# Mutating a minibinder against a protein arginine phosphatase

The target was a low molecular weight protein arginine phosphatase from Eubacteriales: MYLFVCTGNTCRSPMAAALWRLRGHEAESAGIYAMQGSAASGGAIRAMEEWKIDLGAHRAHPVSADSMARAEKIVAMTGRHAQALLDQFPMYADKIVCMPRDIQDPFGGDDEDYIRCAREIDEALDML

The starting design was a 69-residue minibinder: QNEAMNIAYPIWVYVGERKKPGESSKEAAARYRQELKDSGELTPEAEEVFEEVLEKLAEDPNFLKELFA

Modelled complex:
Amino acid sequence: MYLFVCTGNTCRSPMAAALWRLRGHEAESAGIYAMQGSAASGGAIRAMEEWKIDLGAHRAHPVSADSMARAEKIVAMTGRHAQALLDQFPMYADKIVCMPRDIQDPFGGDDEDYIRCAREIDEALDML
Amino acid sequence: QNEAMNIAYPIWVYVGERKKPGESSKEAAARYRQELKDSGELTPEAEEVFEEVLEKLAEDPNFLKELFA
Repeated sequence: MYLFVCTGNTCRSPMAAALWRLRGHEAESAGIYAMQGSAASGGAIRAMEEWKIDLGAHRAHPVSADSMARAEKIVAMTGRHAQALLDQFPMYADKIVCMPRDIQDPFGGDDEDYIRCAREIDEALDML
Repeated sequence: QNEAMNIAYPIWVYVGERKKPGESSKEAAARYRQELKDSGELTPEAEEVFEEVLEKLAEDPNFLKELFA
């Protein structure tokens, strides 16, 4: 199982996990500062409809030692996320990797920002 | 210790989701602070974080966006 990590677990990491699952892989997602139980952003939910993915059931949760222990790889959406994870969980450093390029945060943007973000993620997943 | 960051992140979420047309990020954050004060939910720790966030937003409207990018 791959664990995708962003800041809030409402935008980038839920989309990344859903797209990884669409490829036939096991995936989970979490956030460094996630507010437990938050739904995915409306922009993320609408963007995933382009791939016929229903993200409406997603509920945010923070990164935990248990989730990192279960993961085969821990995929950070940016280098800053990777560094934050390394600082907090140095025992899992061997499993922490970045996406091939930093995925910019679409939060606070419009639907075009979220669709662009989802397409960037989808392309980057080909290089994992 | 990321206690300040755990308090600051909900401020950024509020700004991103609840900012009104024509309203600045600072104005949205200040409105959130007032809502918490009115409901009795504004802790002394949160007050300190709001003071810093509002000061930073006055200097750089993208402060929260950059912080949580």

The site comprised target loop residues T7, G8, T10, I32, Y33, M35, D105, F107 and G108, together with R12, R80 and H81 in helices. The binder's first helix lay across target Y33, M35 and F107, while its fourth helix ended near target T7 and R80. All structures and binding effects described here were computational predictions, not measurements. Each candidate was made from the working design, the best so far, and compared with it.

1. A69R placed arginine at the binder's C-terminus, where alanine had grazed target T7, R12, R80, H81 and D105. The candidate ranked far worse, and its position on the target became uncertain. A long, positive side chain probably fitted poorly in a recess already flanked by two arginines.

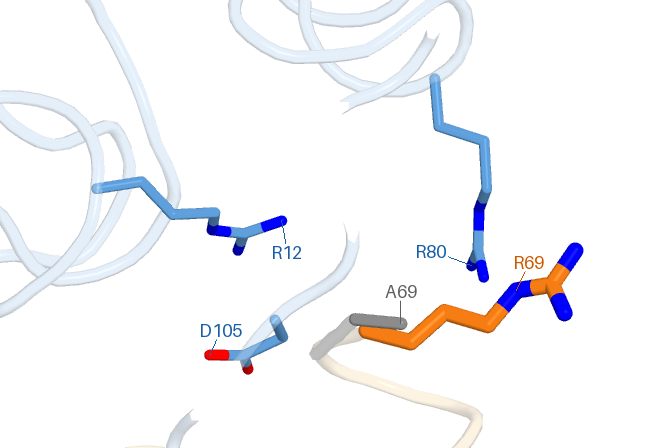
Binder mutation A69R near target R12, R80 and D105, with the old side chain gray, the new one orange and target residues blue. The close-ups each come from a single predicted structure, whose polar contacts are dashed; some don't hold up in repeat predictions, and the text doesn't count them.

2. E66I and F68I altered the fourth helix. The backbone of E66 had hydrogen-bonded to target R80, while F68 had packed against target T7 and Y33 and made a backbone hydrogen bond to T7. Predicted affinity decreased sharply, and no reliable complex emerged. Isoleucine branches close to the backbone and may have distorted the helix end, though either mutation could have been responsible.

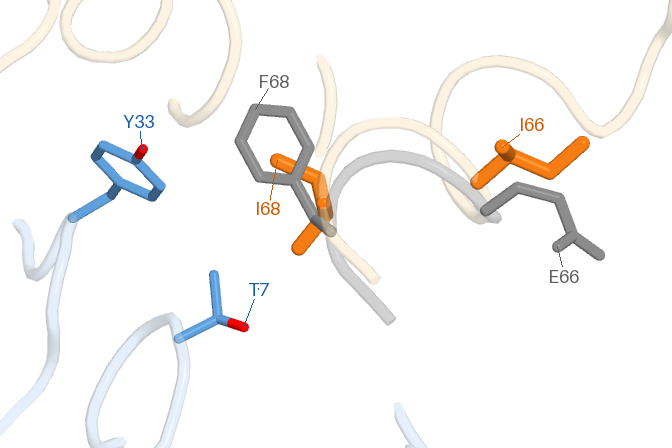
F68I and E66I, laid onto the earlier design's pose, with target T7 and Y33.

3. N6H replaced a first-helix asparagine that had only brushed target Y33. This was computed to be favorable, and the candidate became the working design. Histidine now packed against Y33, its flat ring presumably offering the tyrosine more surface than the small amide had.

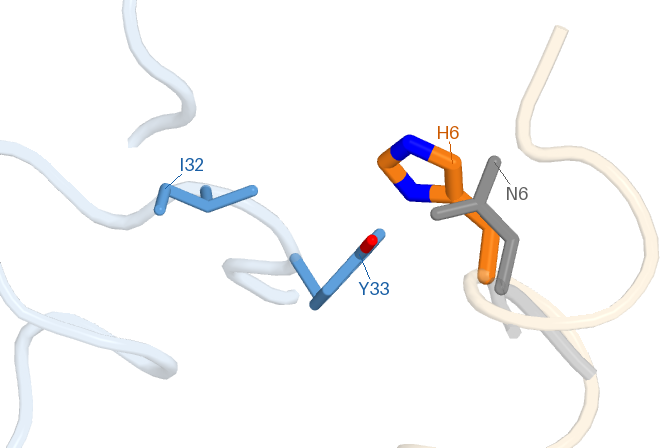
N6H beside target I32 and Y33.

4. V13L and E17S changed first-helix residues that had rested on target M35 and F107, respectively. The pair ranked much worse. L13 packed against F107 instead of M35, S17 scarcely reached F107, and binder Y9 also lost its contact with M35. The helix seemed to have shifted off the methionine, although the mutations' separate roles were unresolved.

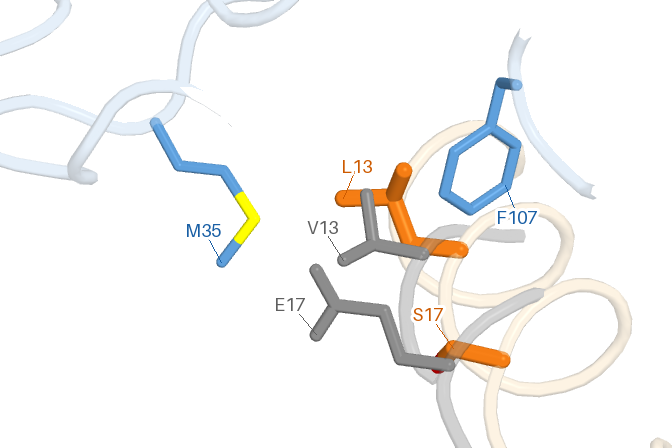
V13L and E17S with target M35 and F107.

5. W12M and E17I replaced two first-helix side chains that had both leaned on target F107. The combination was computed to be strongly unfavorable and could not be placed with confidence. Both replacements were hydrophobic, so a nonpolar character alone was apparently not enough around this phenylalanine.

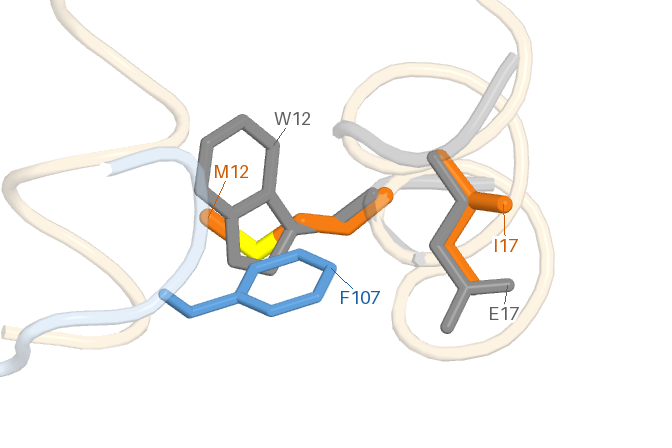
E17I and W12M, laid onto the earlier design's pose, near target F107.

6. G16L added a side chain where the first helix had barely met target F107, and E66D shortened the residue whose backbone bonded to target R80. A large decrease in predicted affinity followed, with no dependable binding geometry. Leucine may have been too long for the gap, or aspartate, a poor helix former, may have unsettled the fourth helix.

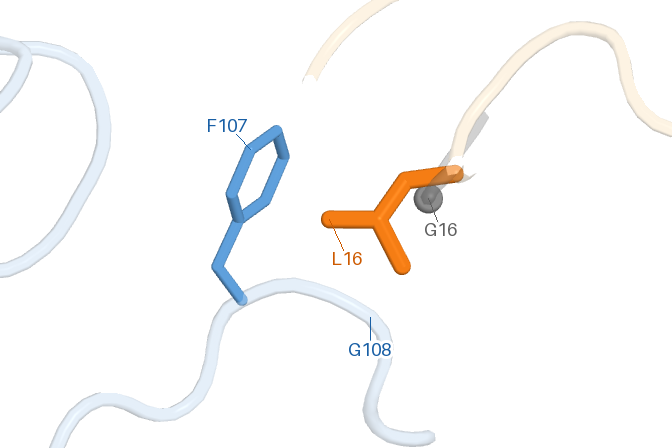
G16L beside target F107 and G108.

7. W12H and G16V revisited target F107, which the tryptophan had packed against and the glycine had only skimmed. Predicted affinity increased greatly, and both mutations joined N6H in the working design. H12 kept the contact, V16 now packed against F107, and binder V13 regained a contact with it that had been present at the start. A smaller ring and a compact hydrophobic neighbor plausibly enclosed the phenylalanine more snugly, but neither could be credited alone.

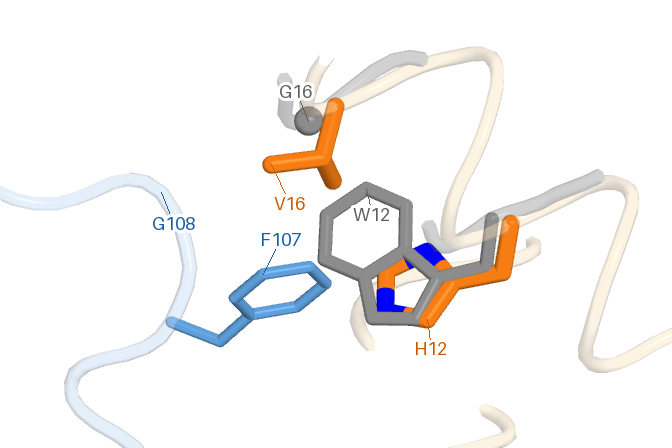
W12H and G16V with target F107 and G108.

8. F68N removed the fourth-helix ring that had lain against target T7 and Y33, at a residue whose backbone also bonded to T7. The candidate ranked far worse, without a convincing bound arrangement. Asparagine retained the same backbone groups, so the loss suggested that the large nonpolar side chain had held this end of the binder in place.

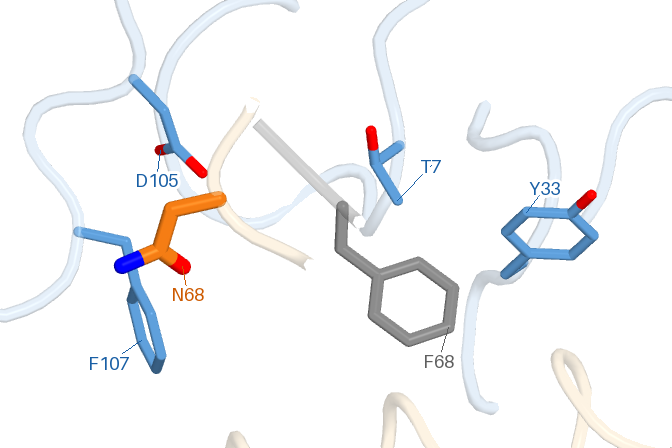
F68N among target T7, Y33, D105 and F107.

9. A69G stripped the methyl group from the terminal residue, which had lightly touched target T7, R12, R80, H81 and D105. Predicted affinity decreased. G69 did form a backbone hydrogen bond to target R12, so the contacts did not explain the result. Greater flexibility at the terminus may have outweighed the new bond.

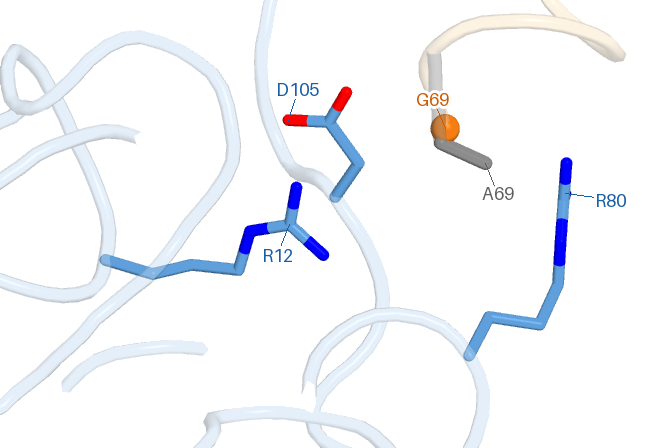
A69G near target R12, R80 and D105.

10. H6R and F68I replaced two binder rings that had packed against target Y33, with F68 also packing and hydrogen-bonding at target T7. Together they were computed to be highly unfavorable, leaving the complex poorly defined. Loss of the phenylalanine was a plausible cause, given candidate 8, but the arginine's effect could not be separated from it.

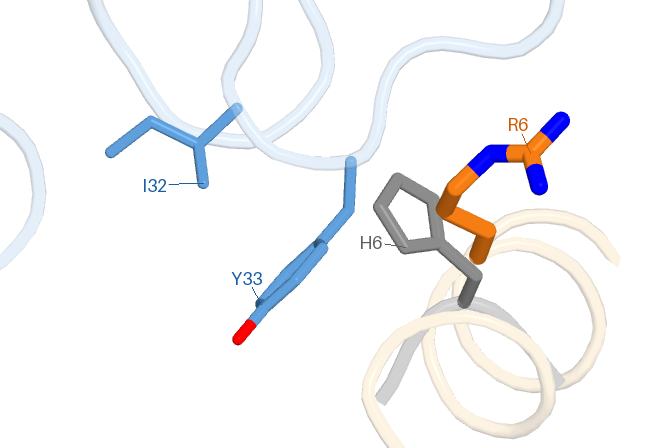
H6R beside target I32 and Y33.

11. P10Q exchanged the first-helix proline that had sat against target M35. This candidate ranked worse, although glutamine still packed against M35. Proline's compact, nonpolar ring may have suited the methionine better, or its constraint on the backbone may have helped shape the helix.

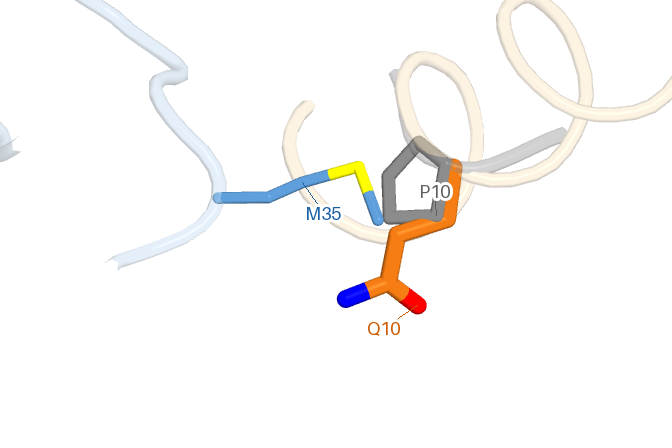
P10Q next to target M35.

12. V13L and V16E altered two first-helix valines, the former in contact with target M35 and F107 and the latter with F107. Predicted affinity fell steeply, and the binder's placement was unreliable. Burying a carboxylate against phenylalanine would probably be costly. Leucine at position 13 had also featured in the loss with candidate 4, so either mutation might have contributed.

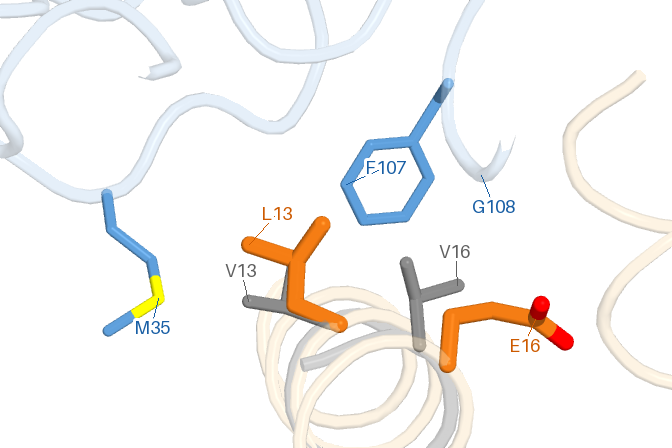
V13L and V16E with target M35, F107 and G108.

13. H6Y enlarged the ring resting on target Y33, and A69V enlarged the terminal residue that had grazed the recess around target R12 and R80. The pair was computed to be unfavorable. Y6 still packed against Y33, and V69 packed against R80 and made a backbone hydrogen bond to target R12, but binder F68 lost its backbone bond to target T7. The valine may have displaced its neighbor, though a role for the tyrosine was not excluded.

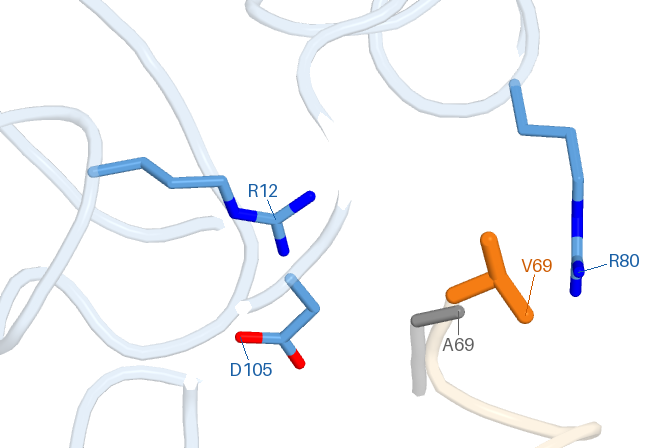
A69V near target R12, R80 and D105.

14. E17Y put an aromatic ring in place of the first-helix glutamate that had packed against target F107. A decrease in predicted affinity resulted. Tyrosine also packed against F107, leaving the contacts uninformative about the cause. Glutamate may have been better at touching the ring with its methylene groups while keeping a charged tip in water.

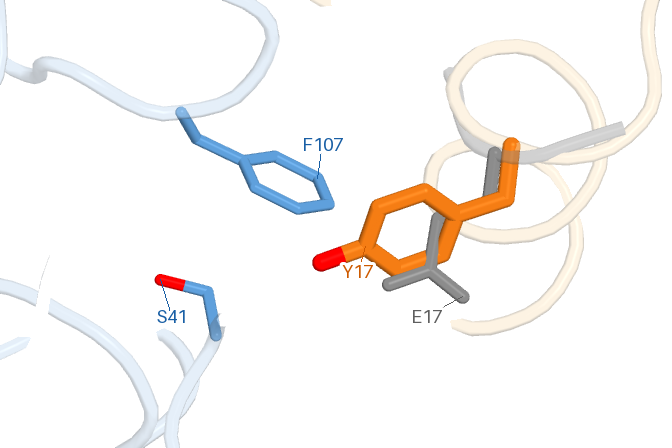
E17Y with target S41 and F107.

15. M5W and E17L changed first-helix residues that had lain against target Y33 and F107, respectively. The candidate ranked much worse and yielded no trustworthy model of the complex. The rigid indole may have crowded Y33, while leucine gave up the glutamate's charge, and either could have mattered.

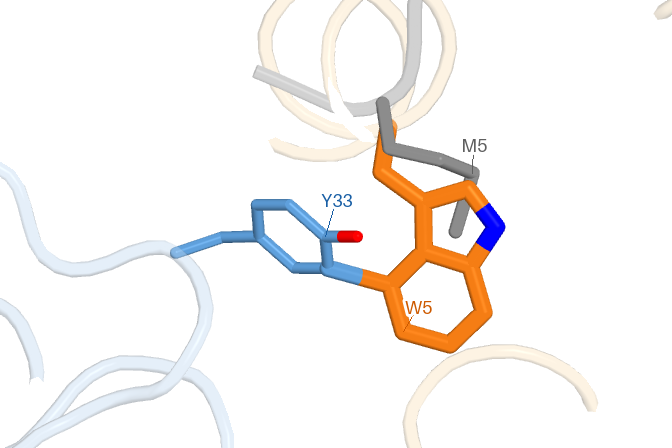
M5W beside target Y33.

16. L67M changed a fourth-helix residue whose backbone had hydrogen-bonded to target R80. Predicted affinity was essentially unchanged, and the working design kept its leucine. M67 made the same bond, as might be expected when a main-chain contact is carried by two similarly sized, helix-friendly residues.

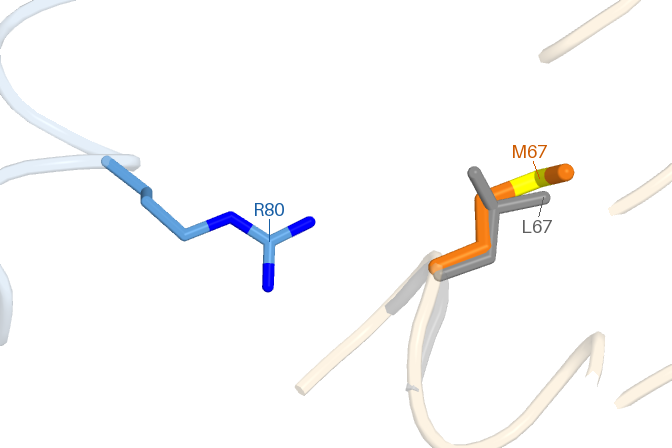
L67M near target R80.

17. M5E introduced a charge where methionine had packed against target Y33, and E17Q neutralized the glutamate touching target F107. These mutations were computed to be strongly unfavorable, with no well-defined bound position. Loss of nonpolar packing at position 5 or of charge at position 17 could have accounted for this.

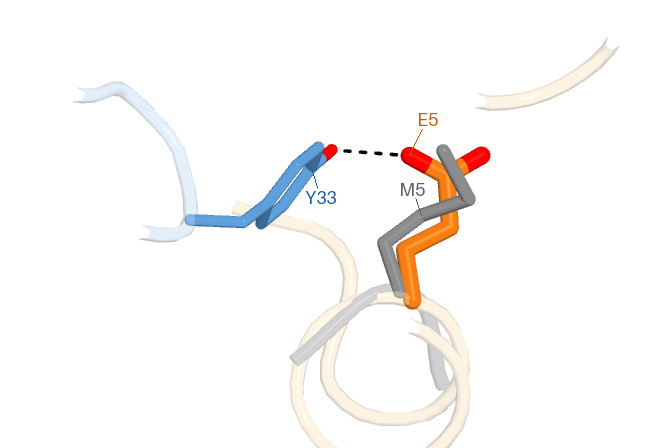
M5E beside target Y33.

18. E17I, this time alone, replaced the glutamate lying against target F107. Predicted affinity decreased markedly, and the binder could not be positioned reliably. This mutation might therefore have sufficed for the loss with candidate 5, leaving the effect of W12M unknown. Every replacement tried at position 17 had removed the charge and appeared in a lower-ranked candidate, consistent with a need for a long side chain with an acidic tip.

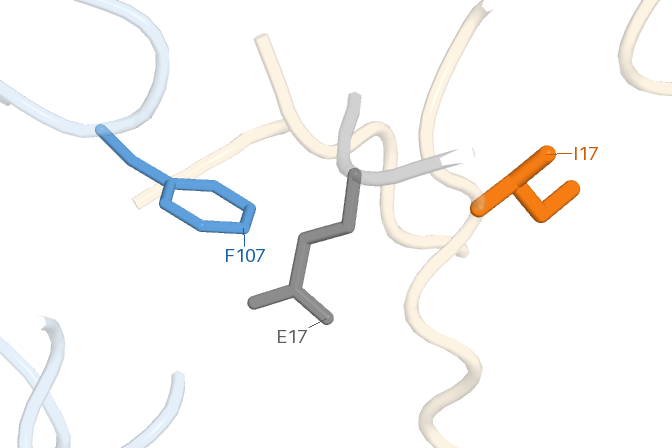
E17I, laid onto the earlier design's pose, near target F107.

The best design overall was candidate 7, carrying N6H, W12H and G16V. It ranked far better than the starting design, and its interface was predicted with confidence.

Its sequence was: QNEAMHIAYPIHVYVVERKKPGESSKEAAARYRQELKDSGELTPEAEEVFEEVLEKLAEDPNFLKELFA

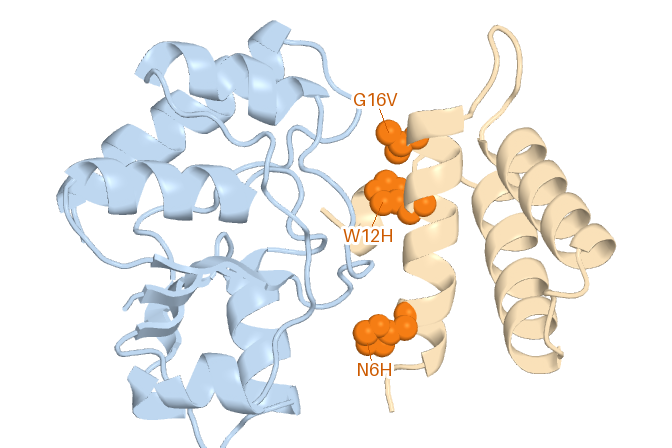
The final complex, with the target pale blue, the binder pale orange and side chains that differ from the start shown as orange spheres.

The predictions favored a binder that fitted closely around three hydrophobic target side chains. Target Y33 was covered by the flexible M5 and the rings of H6, Y9 and F68. Target M35 was met by the compact P10 and V13 and by binder Y9, which also reached target T7 and G8 and was never varied. Target F107 was best served by a small ring at binder position 12, valines at 13 and 16, and glutamate at 17, although the preferences at 12, 13 and 16 rested on paired mutations.

At the other end, the predictions favored backbone hydrogen bonds from binder positions 66 and 67 to target R80 and from position 68 to target T7. Position 67 accepted leucine or methionine, position 68 did best with its large aromatic ring, and position 69 with a small, neutral alanine. They argued against arginine or glycine at the terminus, a small polar residue at 68, glutamine in place of P10, and hydrophobic replacements for E17. An extra hydrogen bond to target R12 was not in itself enough to raise predicted affinity.